A binder for this site on the putative N-acetyltransferase of Ripduovirus RP12 faces a mixed surface. Greasy and aromatic side chains, spread over helix, loop and strand, lie among acidic and basic ones, and covering the first kind risks cutting the second off from water. All structures and effects described here come from a predictive model rather than measurement, and real binding may differ.

Target sequence: MDIIRLSHEESSGILVQARQFLTGLTHFYPGFDHWFANKVVGSLDSIVLVAMEKNCLAGIALGKVGIEPKLRCVRVHDDLQGSGLGLKLIDRMLSHLESETPHCTVAEEMMHDYSRAFVKRYGFRLSDVTKGEYRQNKLEYHWN

Starting minibinder: EIEQIDEGVPLIKLKNGILIIVENDDPEGKIEYFIFVLYKDKTVKQYEVDEENLEEIEEILEETLEELSQ

Co-folded model of the target and the binder:
């Protein structure tokens, strides 16, 4: 299992797999496809990490460097849920972001799943709760 | 006073802030709950609840609910 950072000049092949891999995120973030195409692909401040097993995408992490570093997305293949790959992707992303506590948001449905790792492994702190940011009448939990 | 509950995570909005209780589903973990308090002034407090500190945390929650209600 190799975790690699995609170059800013990476084109079609792996990015097509990545977009397809992330298709389920439109449930939580309706503008995801547009956002990915415009804010991630080719962006100099974006970091894309992919976990590859025998040329197949096993997981992905998205982040943003800068004054306010961000952990944007972590997704692991359904067959590898609970394998620790998600934690490895986050660990590697934090190193690339050069931040122990980047800003991130969690949809209300996922708050339960992420809270233990965020508090115990990473030392993240809840910083805000907003309503309607991405979906009408849904809460977003802001960390760091 | 309870103004809002999200899906699966109790959230209590009061006059001076928000109290959030997250149940820990990991059967291998010793921590049963995380409690987050977000005050209007952006102050944040976090607590980890287990069998050993439950009574202490209950006392903290009583004081916290009073503070959030002012």
């Amino acid at each position: 299992m190799d975790i690699i950072r995609l170059s800013h000049e990476e084109s079609s092949g792996i990015l097509v797999q990545a977009r397809q891999f992330l298709t389920g995120l439109t449930h939580f973030y309706p503008g995801f496809d547009h956002w990915f195409a415009n804010k991630v692909v080719g962006s100099l401040d974006s970091i894309v990490l992919v976990a590859m097993e025998k040329n197949c995408l096993a997981g992905i992490a998205l982040g943003k460097v800068g004054i306010e570093p961000k952990l944007r997305c972590v997704r692991v293949h359904d067959d590898l849920q609970g394998s620790g790959l998600g934690l490895k992707l986050i660990d590697r992303m934090l190193s690339h972001l050069e931040s122990e506590t980047p800003h991130c948001t969690v949809a209300e449905e996922m708050m339960h799943d992420y809270s233990r790792a965020f508090v115990k492994r990473y030392g993240f702190r809840l910083s805000d709760v907003t309503k309607g940011e991405y979906r009408q009448n849904k809460l977003e939990y802001h960390w760091n | 006073e309870i103004e809002q509950i999200d899906e699966g995570v109790p959230l209590i909005k009061l006059k001076n802030g928000i109290l959030i209780i997250v149940e820990n589903d990991d059967p291998e973990g010793k921590i049963e709950y995380f409690i987050f308090v977000l005050y209007k002034d952006k102050t944040v407090k976090q607590y980890e609840v287990d069998e050993e500190n439950l009574e202490e945390i209950e006392e903290i929650l009583e004081e916290t609910l009073e503070e959030l209600s002012q």

The binder has 70 residues, so every residue numbered above 100 belongs to the target. At the start, the binder's strands lie across the site, with F34 against target S115, R116, V119 and K120, and F36 against M111, V119, L126 and W143. Each round makes replacements in the best design so far, called the reference.

## Round 1: Four positions across the sheet

The variant with V9→I, I20→L, V22→I and Q46→F is built from the starting design, and it is predicted to be the weaker binder. In the reference, V9 and V22 rest on target M111 and H112, I20 meets Y141, and Q46 hydrogen-bonds to the L126 backbone. Phenylalanine cannot make that side-chain bond, and the isoleucines may crowd the helix, but the variant cannot be placed reliably enough to tell.

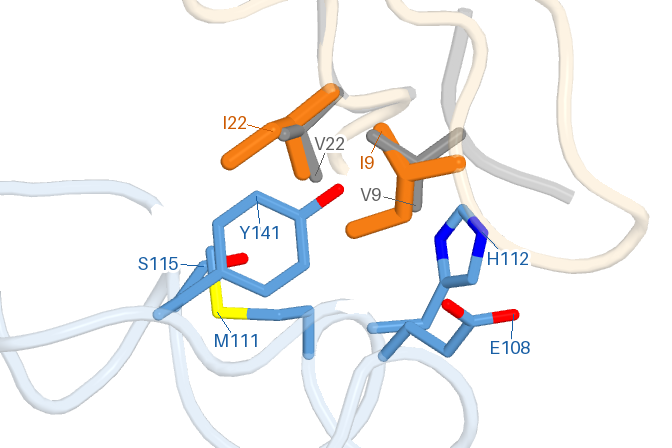
V9→I and V22→I near target M111 and H112, with old side chains gray, new ones orange and target residues blue. Dashes in these pictures mark polar contacts in a single prediction; the description keeps to bonds found in a majority of the models.

## Round 2: Position 23

With E23→K, the binder is expected to hold the target more tightly. Either residue hydrogen-bonds to target H112 through the backbone, so the charge reversal may act indirectly: binder E32 gains a salt bridge to K120, and E7 no longer sits near the like-charged E109. This variant becomes the reference.

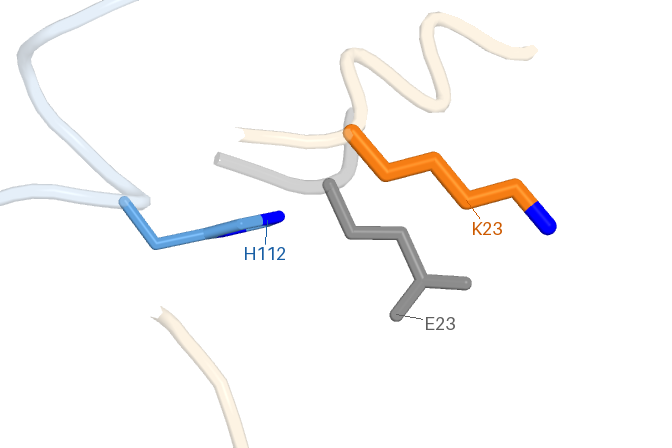
E23→K beside target H112.

## Round 3: Positions 8, 23, 44 and 50

The bottom line on G8→N, K23→E, V44→T and D50→G is improved predicted binding. N8 brushes target H112, T44 trades valine's packing on S127 for light contact along R125 to S127, and position 50 stays off the interface. These small shifts do not explain the gain, especially as binder K42 loses its salt bridge to D128. All four replacements carry forward, including the return to glutamate at 23.

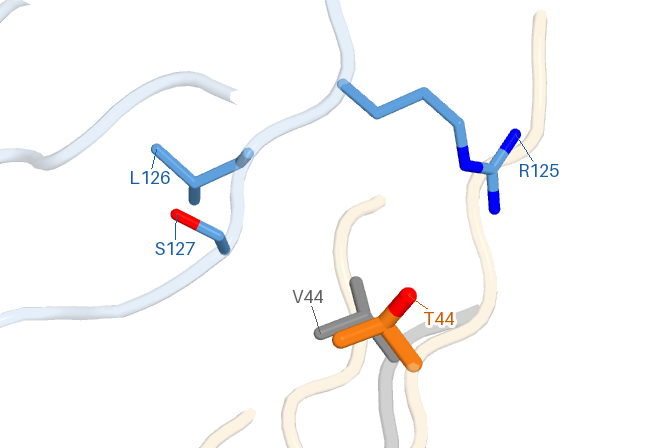
V44→T beside target R125, L126 and S127.

## Round 4: Positions 23 and 38

The computed effect of E23→L and L38→A on binding is strongly negative. Position 23 keeps its backbone bond to target H112. L38, however, covers the target from L126 to V129, and alanine's lone methyl group makes no lasting contact there. That lost packing is the likelier cause.

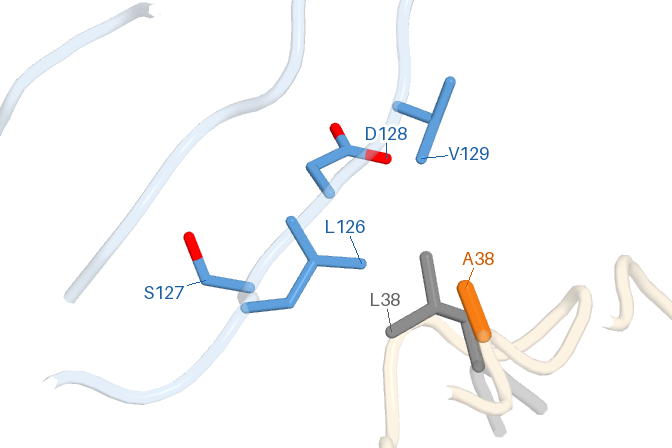
L38→A opposite target L126 to V129.

## Round 5: Positions 11, 25, 36 and 38

Consider L11→I, D25→L, F36→Y and L38→M. Relative to the reference, modelled affinity is sharply lowered. I11 and L25 only graze the target, while M38 keeps just D128 of leucine's partners. Y36 retains phenylalanine's contacts but brings a hydroxyl into greasy surroundings, where shedding its water may be costly. Either of the last two replacements could be responsible.

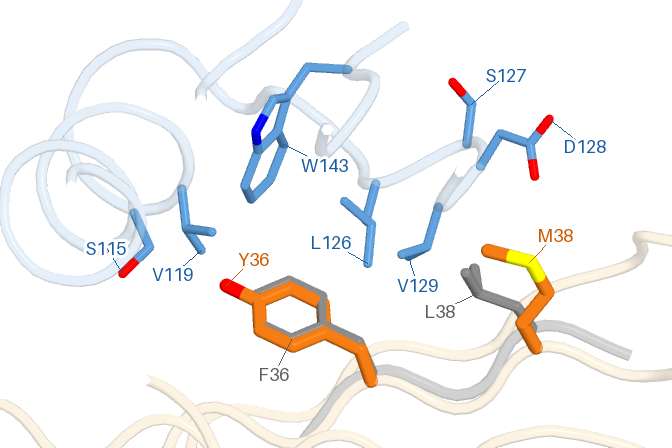
F36→Y and L38→M with target V119, L126, D128 and W143.

## Round 6: Two leucines

Built from the reference, the L11→F and L38→V variant is predicted to be much the weaker binder. F11 loses leucine's faint contact with target V129, L139 and Y141, and V38 reaches only L126. Valine is hydrophobic too, but shorter, which suggests that reach matters at 38 as well as greasiness.

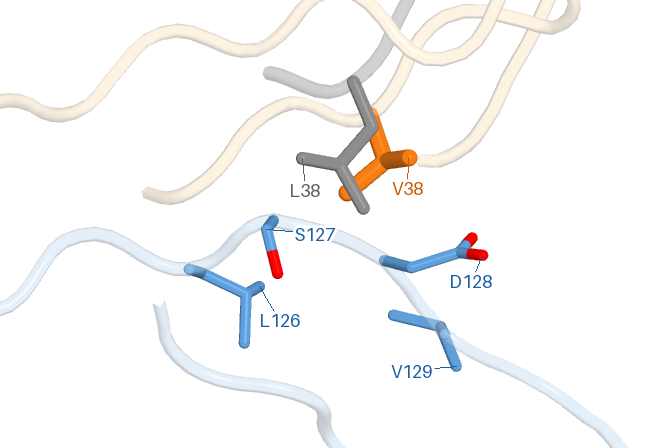
L38→V opposite target L126 to V129.

## Round 7: Neighbours in strand 2

As for P10→Q and L11→M, the binder is modelled to grip more tightly. Position 10 has no lasting target contact, but flexible M11 settles onto L139, which leucine only skims. Binder I20 also gains V129, and V22 gains M111. Removing proline may help the strand by restoring a backbone NH, so the credit cannot be divided. Both replacements are kept.

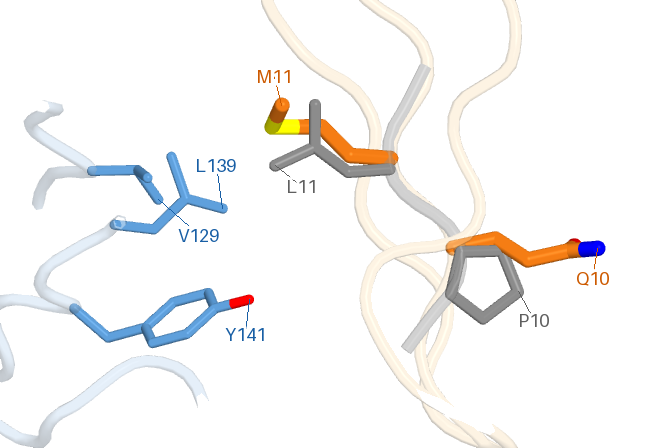
L11→M and P10→Q with target V129, L139 and Y141.

## Round 8: Positions 22 and 36

The verdict on V22→I and F36→E is far poorer predicted binding. No dependable bound arrangement emerges. In the reference, V22 lies on target M111 and H112, and F36 sits among M111, V119, L126 and W143. Putting a carboxylate in that nonpolar patch is probably the main penalty, though I22 may contribute.

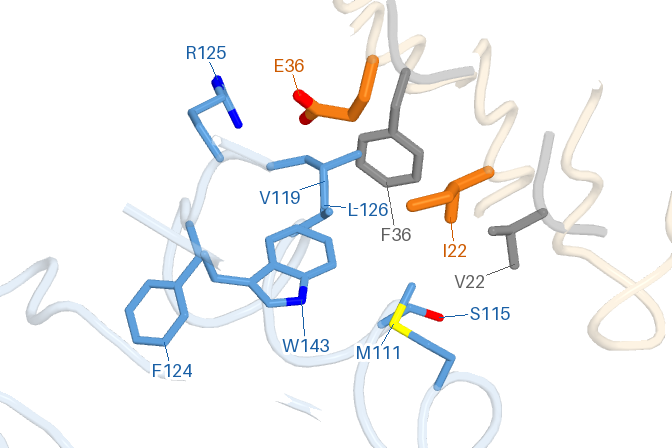
F36→E and V22→I with target M111, V119, L126 and W143.

## Round 9: Positions 36 and 48

The expected effect of F36→V and E48→L on binding is heavily negative. V36 holds only target L126, and L48 touches K120 without glutamate's salt bridge. Binder F34 gives up R116 and K120 for M111 and W143, as if filling the space left by the missing ring.

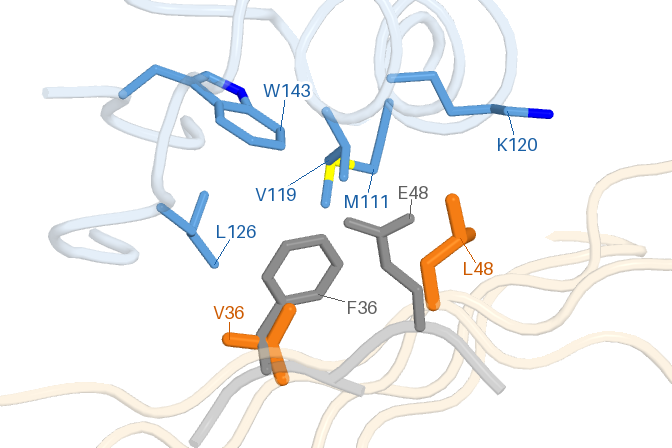
F36→V and E48→L with target M111, K120, L126 and W143.

## Round 10: Positions 24, 36, 38 and 46

Take N24→H, F36→L, L38→V and Q46→R. Predicted affinity falls far below the reference, and the binder sits differently. H24 rests on target H112, but L36 makes only glancing contacts and V38 keeps just L126. R46 abandons glutamine's bonds to the F124 and L126 backbone for the helix, close to the like-charged R116. Smaller side chains at 36 and 38 may no longer anchor the sheet.

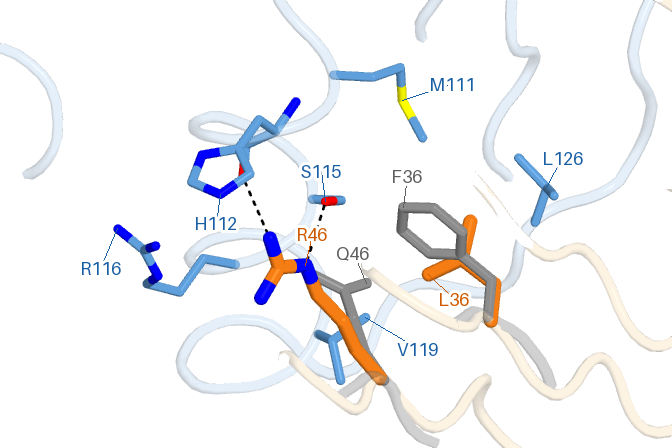
Q46→R and F36→L near target H112, S115, R116 and L126, with the old binder laid onto the new pose.

## Round 11: Four charged residues

The variant carrying E23→Q, D26→S, K42→G and K45→N is computed to be a far weaker binder than the reference. It also docks differently: position 23 leaves target H112 for the edge of K131, and position 42 moves from beside D128 to backbone bonds with S115 and R116. S26 and N45 lose faint contacts with R116 and R125. The removed charges may help orient the binder, but their modest contacts leave the cause unclear.

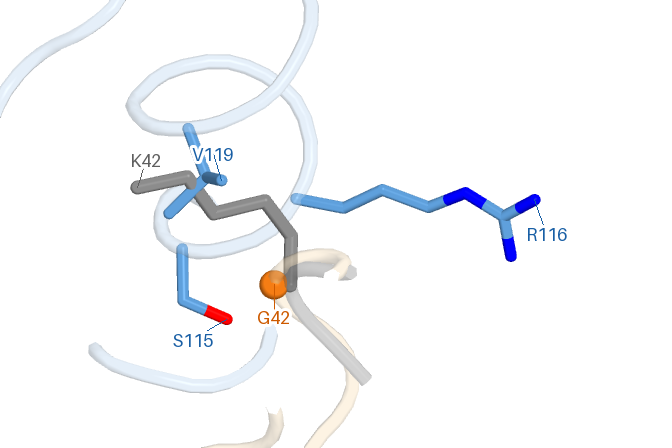
K42→G near target S115, R116 and V119, with the old binder overlaid on the new pose.

## Round 12: Strands 1 and 4

With I5→S, E32→R, F36→M and L38→Y, the binder is predicted to hold much more loosely. S5 gains a hydrogen bond to target Y141, but R32 forfeits the salt bridges to R116 and K120, whose charge it now shares. M36 leaves the nonpolar patch for S115, and Y38 shifts to R125 and L126. Several losses probably add up.

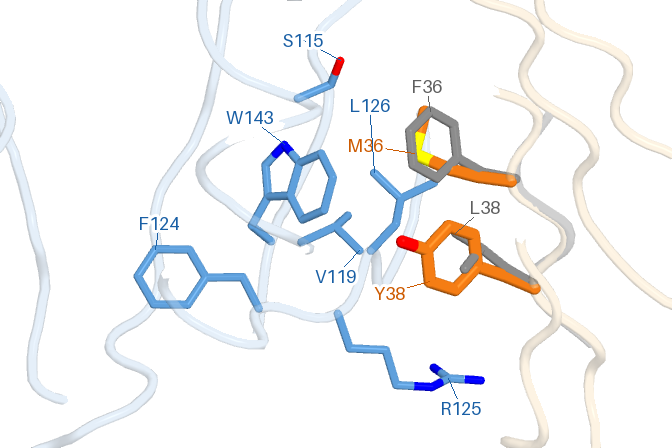
L38→Y and F36→M near target S115, R125 and L126, with the old binder superposed on the new pose.

## Round 13: Positions 1, 20, 25 and 61

The upshot of E1→Q, I20→V, D25→E and L61→I is improved binding in the model. Positions 1 and 61 are off the interface, and E25 only brushes target R116. The smaller V20 keeps Y141 and exchanges V129 for L126, while binder I18 takes up V129 and E3 pairs with K131. This repacking may suit the surface better, although V22 and F36 loosen on M111. All four replacements enter the reference.

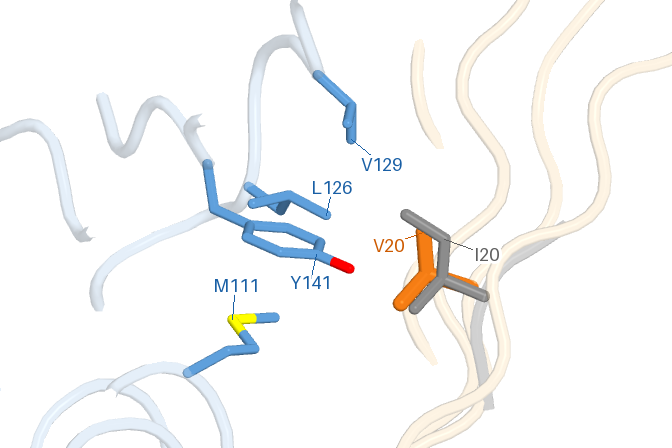
I20→V among target M111, L126, V129 and Y141.

## Round 14: Positions 3, 20, 24 and 34

The predicted effect of E3→D, V20→A, N24→G and F34→K on binding is severely negative. The variant's placement is uncertain, so only the old contacts offer clues. Alanine offers less to target L126 and Y141, glycine lacks the amide with which N24 bonds to S115, and aspartate may fall short of K131. K34 replaces a ring lying against R116 and K120 with a charge they should repel.

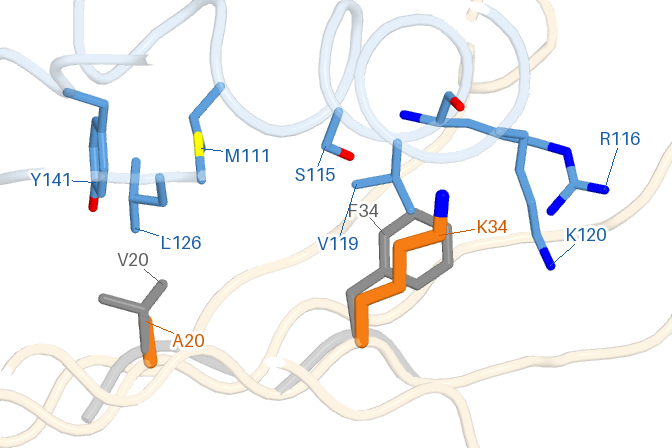
F34→K and V20→A near target R116, K120, L126 and Y141, with the variant laid onto the earlier pose.

## Round 15: Positions 18, 24, 36 and 38

Consider I18→F, N24→K, F36→L and L38→Q. Expected affinity is greatly lowered, and the model finds no convincing complex. The reference uses I18 on target V129, N24 on S115, and both F36 and L38 around L126. Shrinking 36 while making 38 polar plausibly undermines that nonpolar cluster.

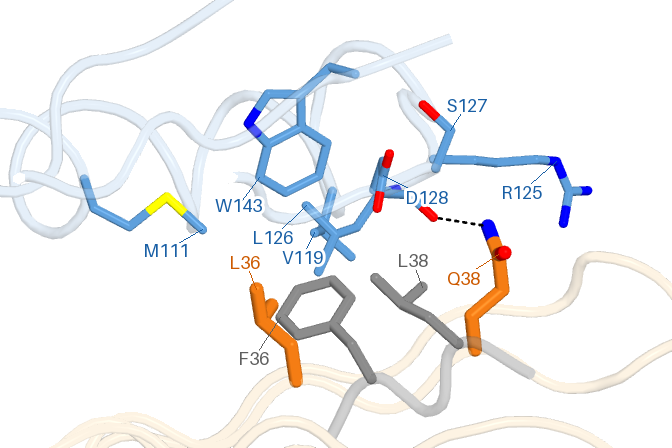
F36→L and L38→Q with target V119, L126, D128 and W143.

## Round 16: Positions 3, 32, 34 and 38

Made from the reference, the E3→G, E32→Q, F34→T and L38→E variant is predicted to be much the weaker binder. Where it sits is unresolved. It removes the charges that pair with target K131, R116 and K120, takes the ring off the helix, and puts an acid where leucine meets L126 and the acidic D128. Any of these could contribute.

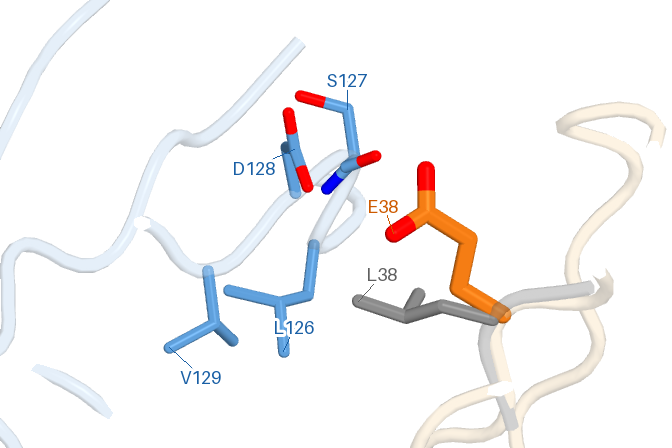
L38→E near target L126 to V129, with the variant overlaid on the earlier pose.

## Round 17: Position 22

With V22→F alone, the binder is expected to attach more loosely. The ring presses on target M111, H112 and S115, which valine scarcely reaches, but binder V9 loses M111 and H112, and I5 loses E108. The larger side chain seems to win its contacts at its neighbours' expense.

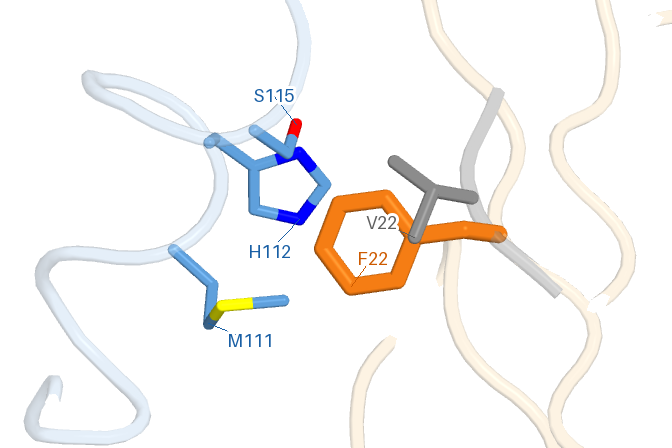
V22→F against target M111, H112 and S115.

## Round 18: Position 38

The bottom line on L38→F is far poorer computed binding. F38 keeps target L126, S127 and D128 and adds V129, while binder I18 loses V129 and V20 loses L126. As the only replacement, it shows how sensitive this position is, probably because extra bulk disrupts the packing around it.

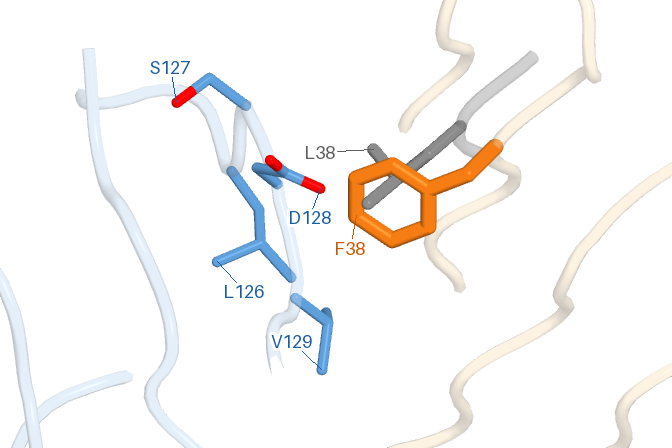
L38→F against target L126 to V129.

## Round 19: Position 3

The modelled effect of E3→L on binding is about neutral, and the reference stands. Leucine loses the salt bridge to target K131 and finds no other steady partner. That pair apparently adds little, as is common when water competes for both charges.

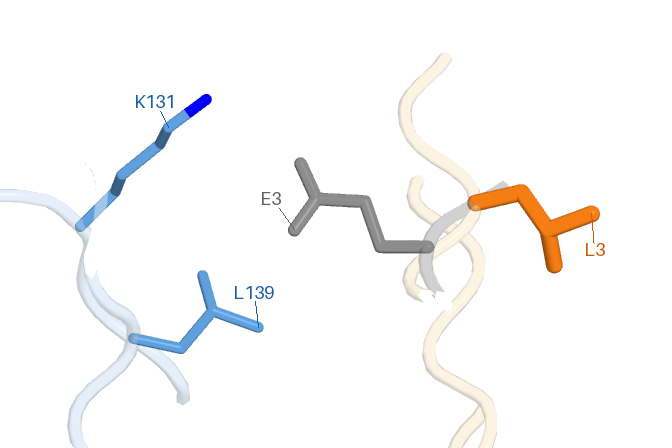
E3→L near target K131 and L139.

## The resulting design

The best design overall comes from round 13. It is predicted to bind far better than the start, with a confidently modelled interface, and carries E1→Q, G8→N, P10→Q, L11→M, I20→V, D25→E, V44→T, D50→G and L61→I.

Final sequence: QIEQIDENVQMIKLKNGILVIVENEDPEGKIEYFIFVLYKDKTTKQYEVGEENLEEIEEIIEETLEELSQ

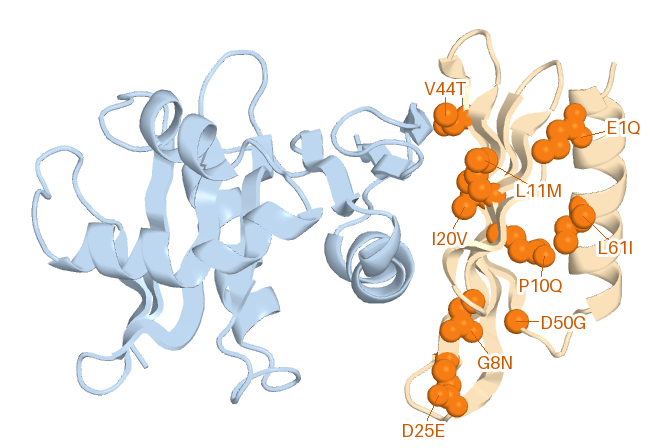
The final complex, with the target pale blue, the binder pale orange and side chains that differ from the start as orange spheres.

The predictions favor an interface centred on binder strand 4: phenylalanine at 34 along the target helix, phenylalanine at 36 against V119, L126 and W143, and leucine at 38 over L126 to D128. Every variant that alters one of these fares far worse, though only 38 is tested alone. Around them, the favored design uses moderate nonpolar side chains, with M11 on target L139, I18 on V129, V20 on L126 and Y141, and valines at 9 and 22 by the helix.

At the edge, it keeps acids at 32 and 48 facing the target's basic R116 and K120 patch, and N24 bonded to S115, whereas the salt bridge from position 3 appears dispensable. The predictions argue against charged or smaller side chains at 34, 36 and 38, and against added bulk at 22 or 38 that costs neighbouring residues their contacts.